The target is Predicted ORF, possibly a single domain of it: MARYMREDLRNDLKGINEVAKERGKVTYLEAQGRNGYTGLDEYSSITNRCIRTIKCGTPKECLHAALEWAI

The starting minibinder: MSAREILEDRLRRVLAHQDGNRQILQILAEMAKEPGEDREFAERTARKALRQLGDAQVLEKQLRRDIRTGKPSAAALAS

All structures and effects on binding here are computed estimates, presumably reasonable but not measured.

## Design 1

Would the variant with asparagine 21 to leucine and valine 58 to alanine bind less well than the starting binder?

Prediction: No, it would bind far better. Asn21, in the binder's first helix, has no stable contact, whereas leucine rests against target Val19. Binder Glu34 also gains a salt bridge to target Lys60, and binder Thr45 and Gln52 pack against target Ile71 and Arg23, respectively. Position 58 makes no lasting contact, so the hydrophobic leucine is the likelier cause, though it is not tested alone. This design becomes the incumbent.

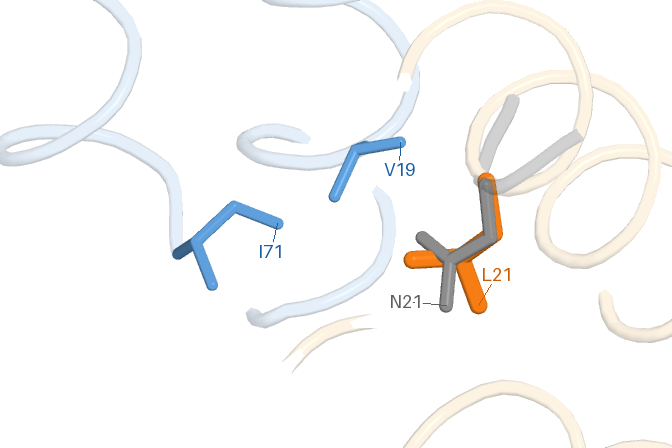
Asparagine 21 (gray, overlaid on the new pose) to leucine (orange), with target Val19 and Ile71 (blue). The close-ups each come from a single predicted structure, whose polar contacts are dashed; the text counts only contacts that most of the models share.

## Design 2

If we introduce isoleucine 27 to tyrosine and glutamine 52 to valine, should we expect the binder to improve?

Prediction: No, expect a large decline from the incumbent. Tyrosine keeps isoleucine's contact with target Leu63 but loses target Asp12. Valine still meets target Arg23, but its nonpolar side chain cannot replace glutamine's hydrogen bond to the target's Ile71 backbone. Either loss may contribute.

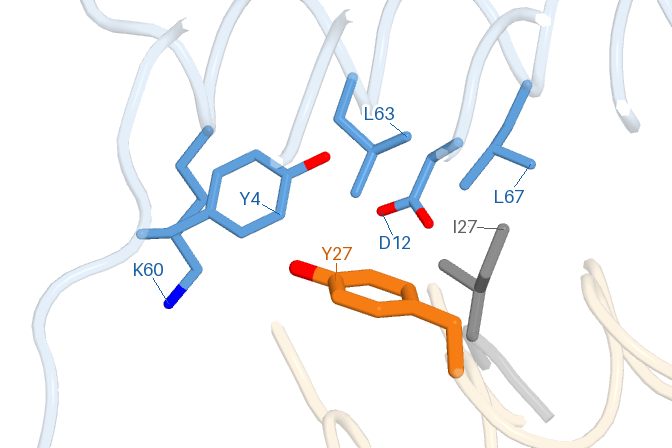
Isoleucine 27 to tyrosine, with target Asp12, Leu63 and Leu67.

## Design 3

Could you tell me whether leucine 28 to phenylalanine and glutamate 34 to lysine improve the binder's affinity?

Prediction: No, modelled affinity drops sharply. Phenylalanine lies against target Leu67, which leucine only grazes, but reversing the charge in the binder's loop removes the salt bridge to target Lys60. That loss plausibly outweighs the added packing.

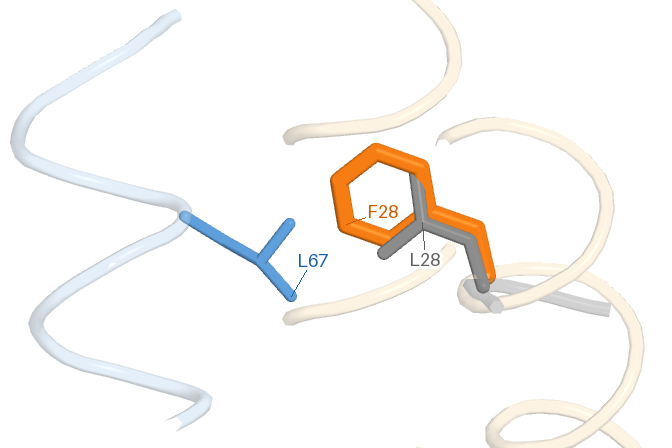
Leucine 28 to phenylalanine, with target Leu67.

## Design 4

Do methionine 31 to serine and glutamine 52 to tyrosine reduce the binder's affinity?

Prediction: Yes, computed affinity decreases. Methionine covers target Leu63 and His64, while the short serine hardly reaches the target, and binder Asp38 loses its hydrogen bond to that histidine. Tyrosine preserves glutamine's contacts and adds others, so the serine seems the more costly mutation.

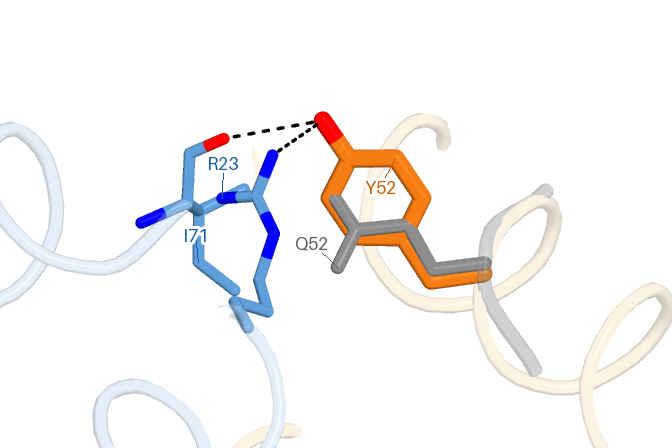
Glutamine 52 to tyrosine, with target Arg23 and Ile71.

## Design 5

Would a binder with glutamine 23 to aspartate and leucine 28 to tyrosine bind less well than the incumbent?

Prediction: Yes, far less well. Position 23 only brushes target Gly15 either way. Tyrosine settles against target Leu67, but the binder's Glu34 salt bridge, Thr45 packing and Gln52 hydrogen bond disappear. A larger ring at 28 may unsettle the fit elsewhere.

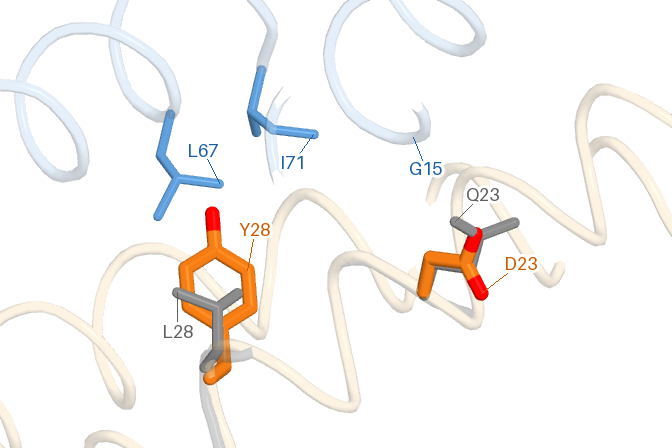
Leucine 28 to tyrosine and glutamine 23 to aspartate, with target Gly15, Leu67 and Ile71.

## Design 6

Should we expect the binder to improve with aspartate 38 to phenylalanine and alanine 49 to isoleucine?

Prediction: No, expect a steep decline. In the incumbent's second helix, Asp38 hydrogen-bonds to target His64 and Ala49 skims target Ile71. Both replacements are bulkier, but the variant cannot be placed reliably on the target, so no new contacts explain the result.

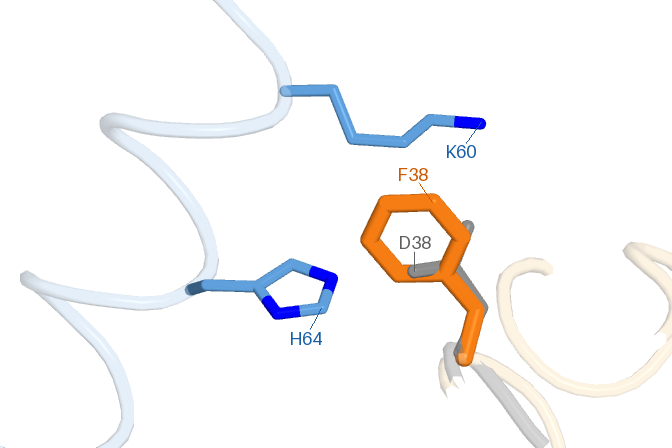
Aspartate 38 to phenylalanine, overlaid on the incumbent's pose, with target Lys60 and His64.

## Design 7

Would you kindly tell me whether alanine 16 to arginine and glycine 20 to lysine improve the binder's affinity?

Prediction: Yes, modelled affinity improves. The small originals in the first helix scarcely reach the target. Arginine now forms a salt bridge with target Glu18, and lysine lies against the same residue. Long, positive side chains appear to suit this acidic spot, even though binder His17 and Ile24 lose contact with target Arg23 and Leu67, respectively. Both mutations join the incumbent.

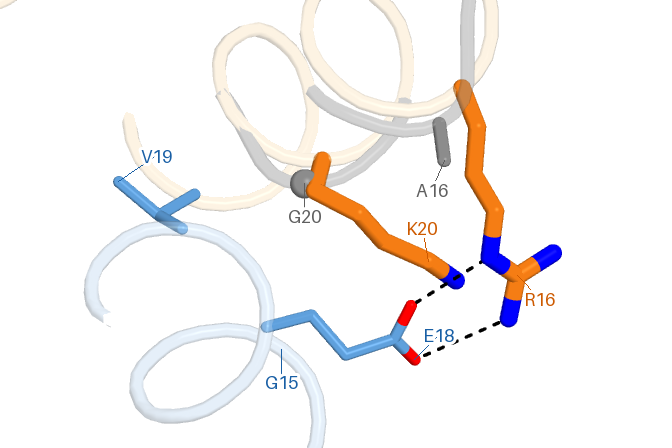
Glycine 20 to lysine and alanine 16 to arginine, with target Gly15, Glu18 and Val19.

## Design 8

Do proline 35 to glycine and alanine 74 to proline reduce the binder's affinity?

Prediction: No, computed affinity seems steady. These mutations can alter backbone flexibility, but both sit in loops with no stable target contact before or after. The incumbent stays.

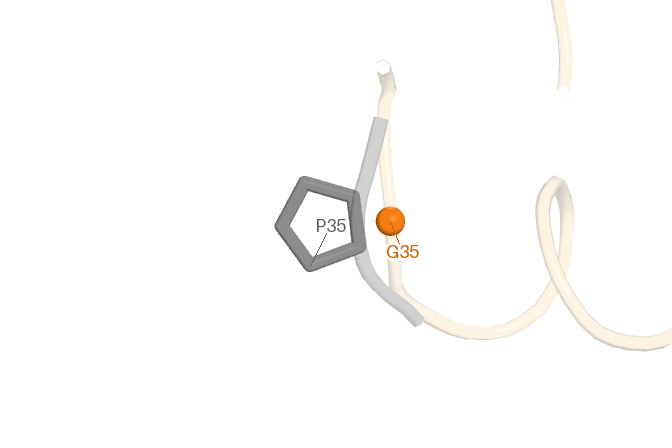
Proline 35 to glycine, with no target residue near enough to show.

## Design 9

Would a binder with isoleucine 27 to tyrosine and lysine 48 to methionine bind less well than the incumbent?

Prediction: Yes, much less well. Methionine retains lysine's contact with target Ile71. On the target, tyrosine keeps Leu63 and trades Asp12 for Leu67 and a hydrogen bond to His64. Meanwhile binder Lys20, Leu21 and Ile24 lose packing. Both designs with Tyr27 fare badly, suggesting that its ring disturbs how the first helix sits.

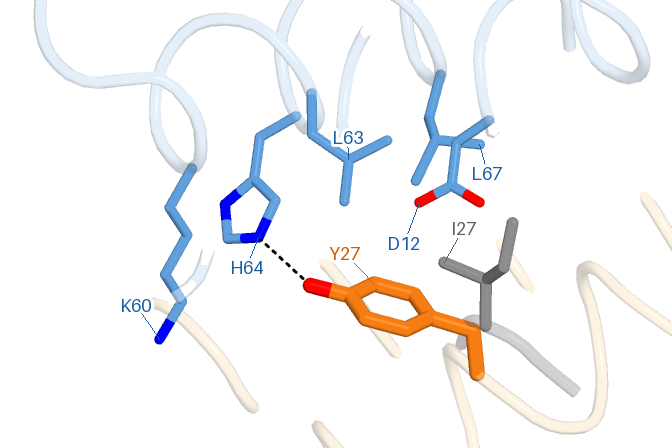
Isoleucine 27 to tyrosine, with target Asp12, Leu63, His64 and Leu67.

## Design 10

If we introduce isoleucine 6 to glutamine and glutamine 52 to histidine, should the binder improve?

Prediction: No, expect no meaningful change. Position 6 has no lasting target contact. Histidine, also polar, reproduces glutamine's hydrogen bonds to target Arg23 and the Ile71 backbone. Neither mutation is kept.

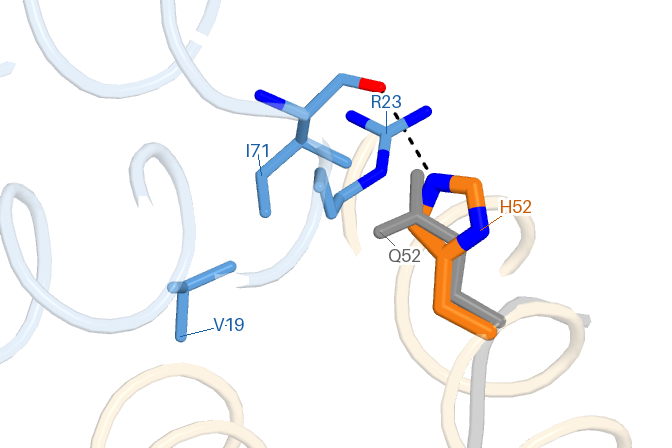
Glutamine 52 to histidine, with target Val19, Arg23 and Ile71.

## Design 11

May I ask whether arginine 13 to phenylalanine and phenylalanine 41 to leucine improve the binder's affinity?

Prediction: No, modelled affinity falls a long way. The uncharged ring at 13 touches target Glu22 but cannot keep arginine's salt bridge. The smaller leucine at 41 retains target His64 and Glu68 but loses Leu67. Binder Arg16, Leu21 and Ile24 also lose contacts, and either mutation could be responsible.

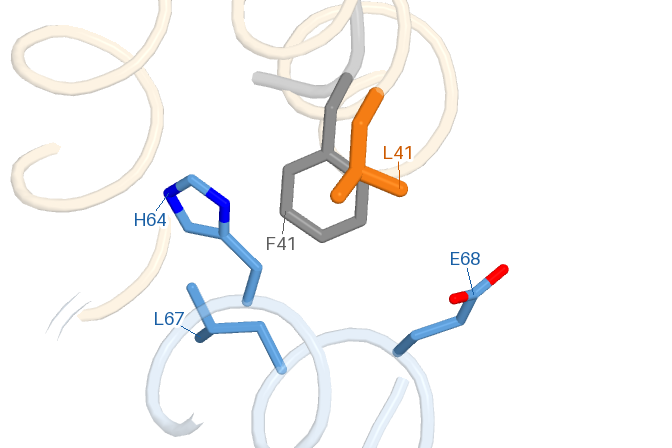
Phenylalanine 41 to leucine, with target His64, Leu67 and Glu68.

## Design 12

Do glutamine 52 to histidine and glutamine 57 to isoleucine reduce the binder's affinity?

Prediction: No, expected affinity holds level. Histidine again preserves the bonds to target Arg23 and Ile71, supporting it as a stand-in for glutamine, and neither residue at 57 steadily engages the target. The incumbent remains.

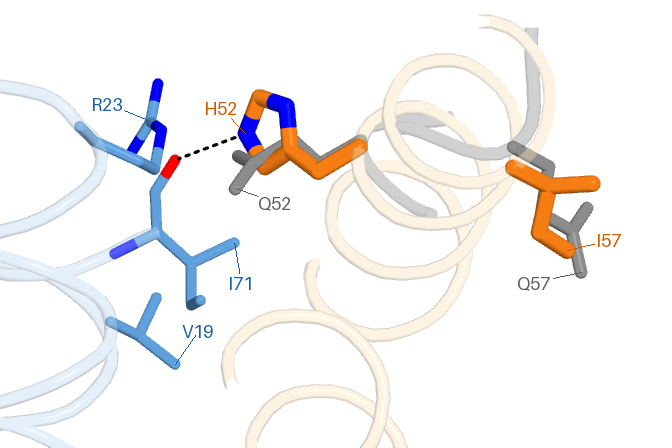
Glutamine 52 to histidine and glutamine 57 to isoleucine, with target Val19, Arg23 and Ile71.

## Design 13

Would a binder with arginine 16 to tyrosine and aspartate 38 to leucine bind less well than the incumbent?

Prediction: No, about as well. Salt bridges to target Glu18 and Lys60 go, as does a hydrogen bond to target His64. Yet tyrosine still lies against that glutamate and leucine against that histidine, while binder Met31 gains target Leu67. Packing may offset the lost polar bonds. The incumbent stands.

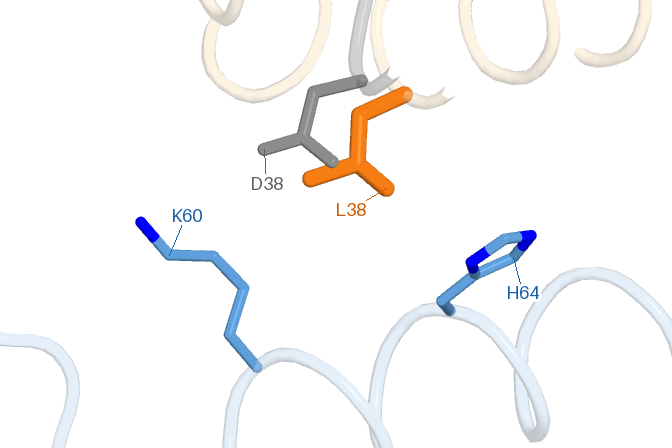
Aspartate 38 to leucine, with target Lys60 and His64.

## Design 14

Should we expect lysine 20 to arginine and alanine 49 to tyrosine to improve the binder?

Prediction: No, expect little difference. Arginine meets target Glu18 as lysine does. Unlike alanine, tyrosine spreads across target Leu67, Ala70 and Ile71 and hydrogen-bonds to the backbone there. Losses at binder Arg16, Ile24 and Ile27 may cancel this gain, and neither mutation is carried forward.

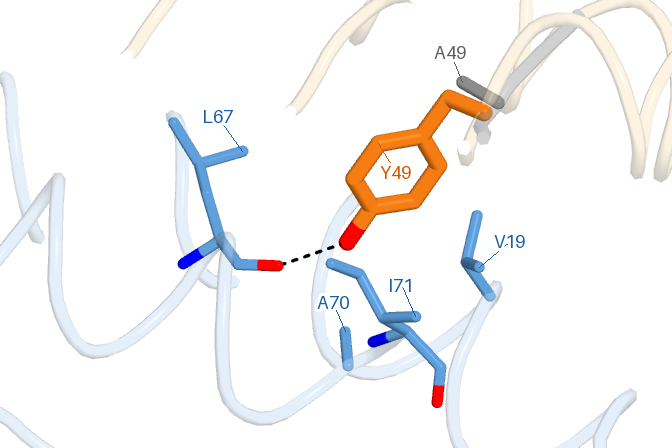
Alanine 49 to tyrosine, with target Leu67, Ala70 and Ile71.

## Design 15

Could you tell me whether arginine 13 to serine and glutamate 34 to arginine improve the binder's affinity?

Prediction: No, computed affinity drops greatly. Serine offers target Glu22 only a hydrogen bond in place of a salt bridge. At 34, the bridge to target Lys60 gives way to neighbouring positive charges, which probably repel.

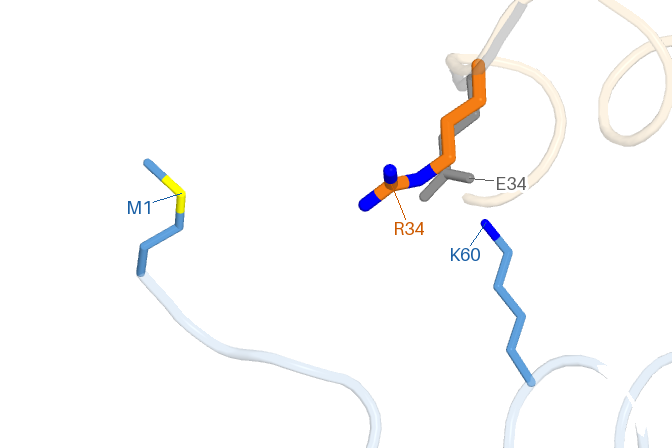
Glutamate 34 to arginine, with target Met1 and Lys60.

## Design 16

Do isoleucine 27 to lysine and phenylalanine 41 to tyrosine reduce the binder's affinity?

Prediction: Yes, modelled affinity decreases steeply. The incumbent's Ile27 meets target Asp12 and Leu63, and its Phe41 meets target His64, Leu67 and Glu68. Burying a charge or hydroxyl there could be costly, but the variant's placement is too uncertain to say.

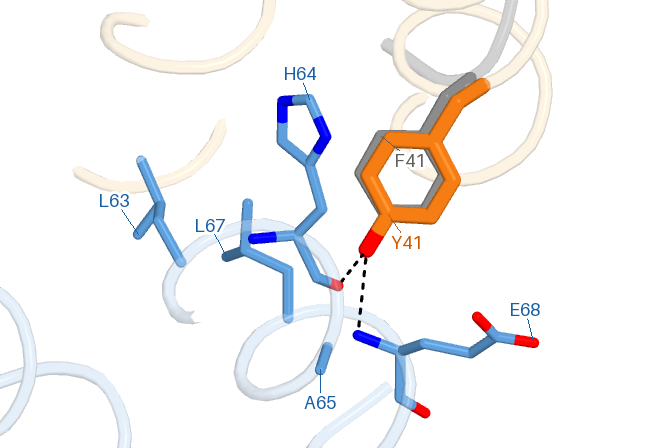
Phenylalanine 41 to tyrosine, with target His64, Leu67 and Glu68.

## Design 17

Would a binder with arginine 13 to valine and isoleucine 24 to glutamate bind less well than the incumbent?

Prediction: Yes, far less well. Valine cannot form arginine's salt bridge to target Glu22, and glutamate puts a charge where isoleucine nestles among the target's hydrophobic Ile16, Val19 and Ile71. No dependable bound structure emerges, so these reasons are inferred from the incumbent.

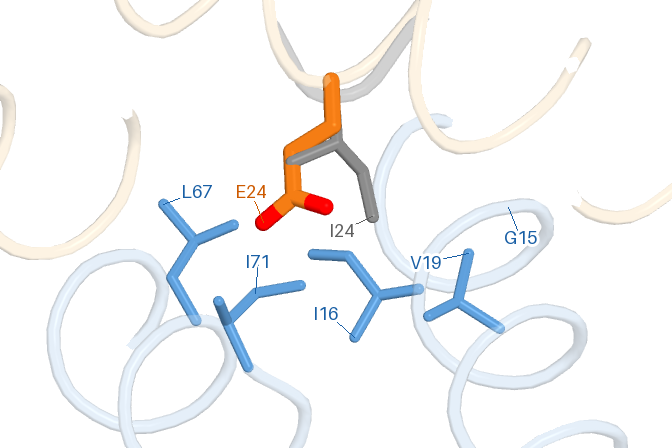
Isoleucine 24 to glutamate, overlaid on the incumbent's pose, with target Ile16, Val19 and Ile71.

## What does this target want from a binder?

Design 7 is the best overall and is predicted to bind far better than the start. It carries Arg16, Lys20, Leu21 and Ala58: MSAREILEDRLRRVLRHQDKLRQILQILAEMAKEPGEDREFAERTARKALRQLGDAQALEKQLRRDIRTGKPSAAALAS

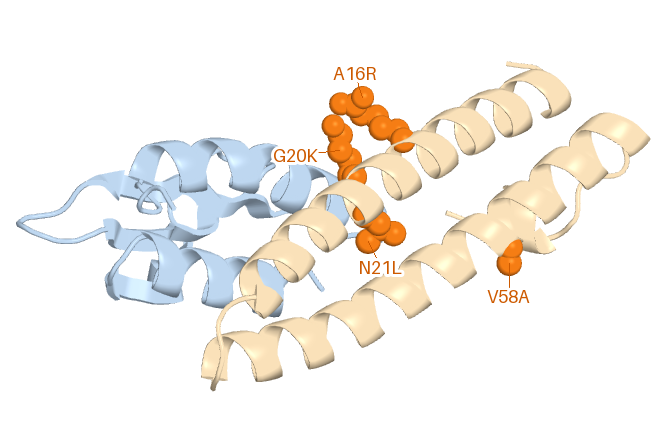
The final complex, with the target pale blue, the binder pale orange and side chains that differ from the start as orange spheres.

The predictions favor a hydrophobic face on the binder: Leu21 and Ile24 around target Val19, Ile27 and Met31 against target Leu63, and Phe41 over target His64 and Leu67. Binder His17 adds packing at target Val19, as do binder Thr45 and Lys48 at target Ile71.

Around that face they favor complementary charges, with binder Arg13 facing target Glu22, binder Arg16 and Lys20 facing target Glu18, and binder Glu34 facing target Lys60. Binder position 52 suits a hydrogen-bonding glutamine or histidine. The binder's charges at 16 and 38 seem replaceable by tyrosine and leucine, at least together.

Because mutations come in pairs, individual blame is tentative. Still, the predictions disfavor binders with aromatic rings at 27 or 28, charges at 24 or 27, smaller side chains at 31 or 41, a positive residue at 34, or no arginine at 13. New contacts tend not to help when existing ones are lost in exchange.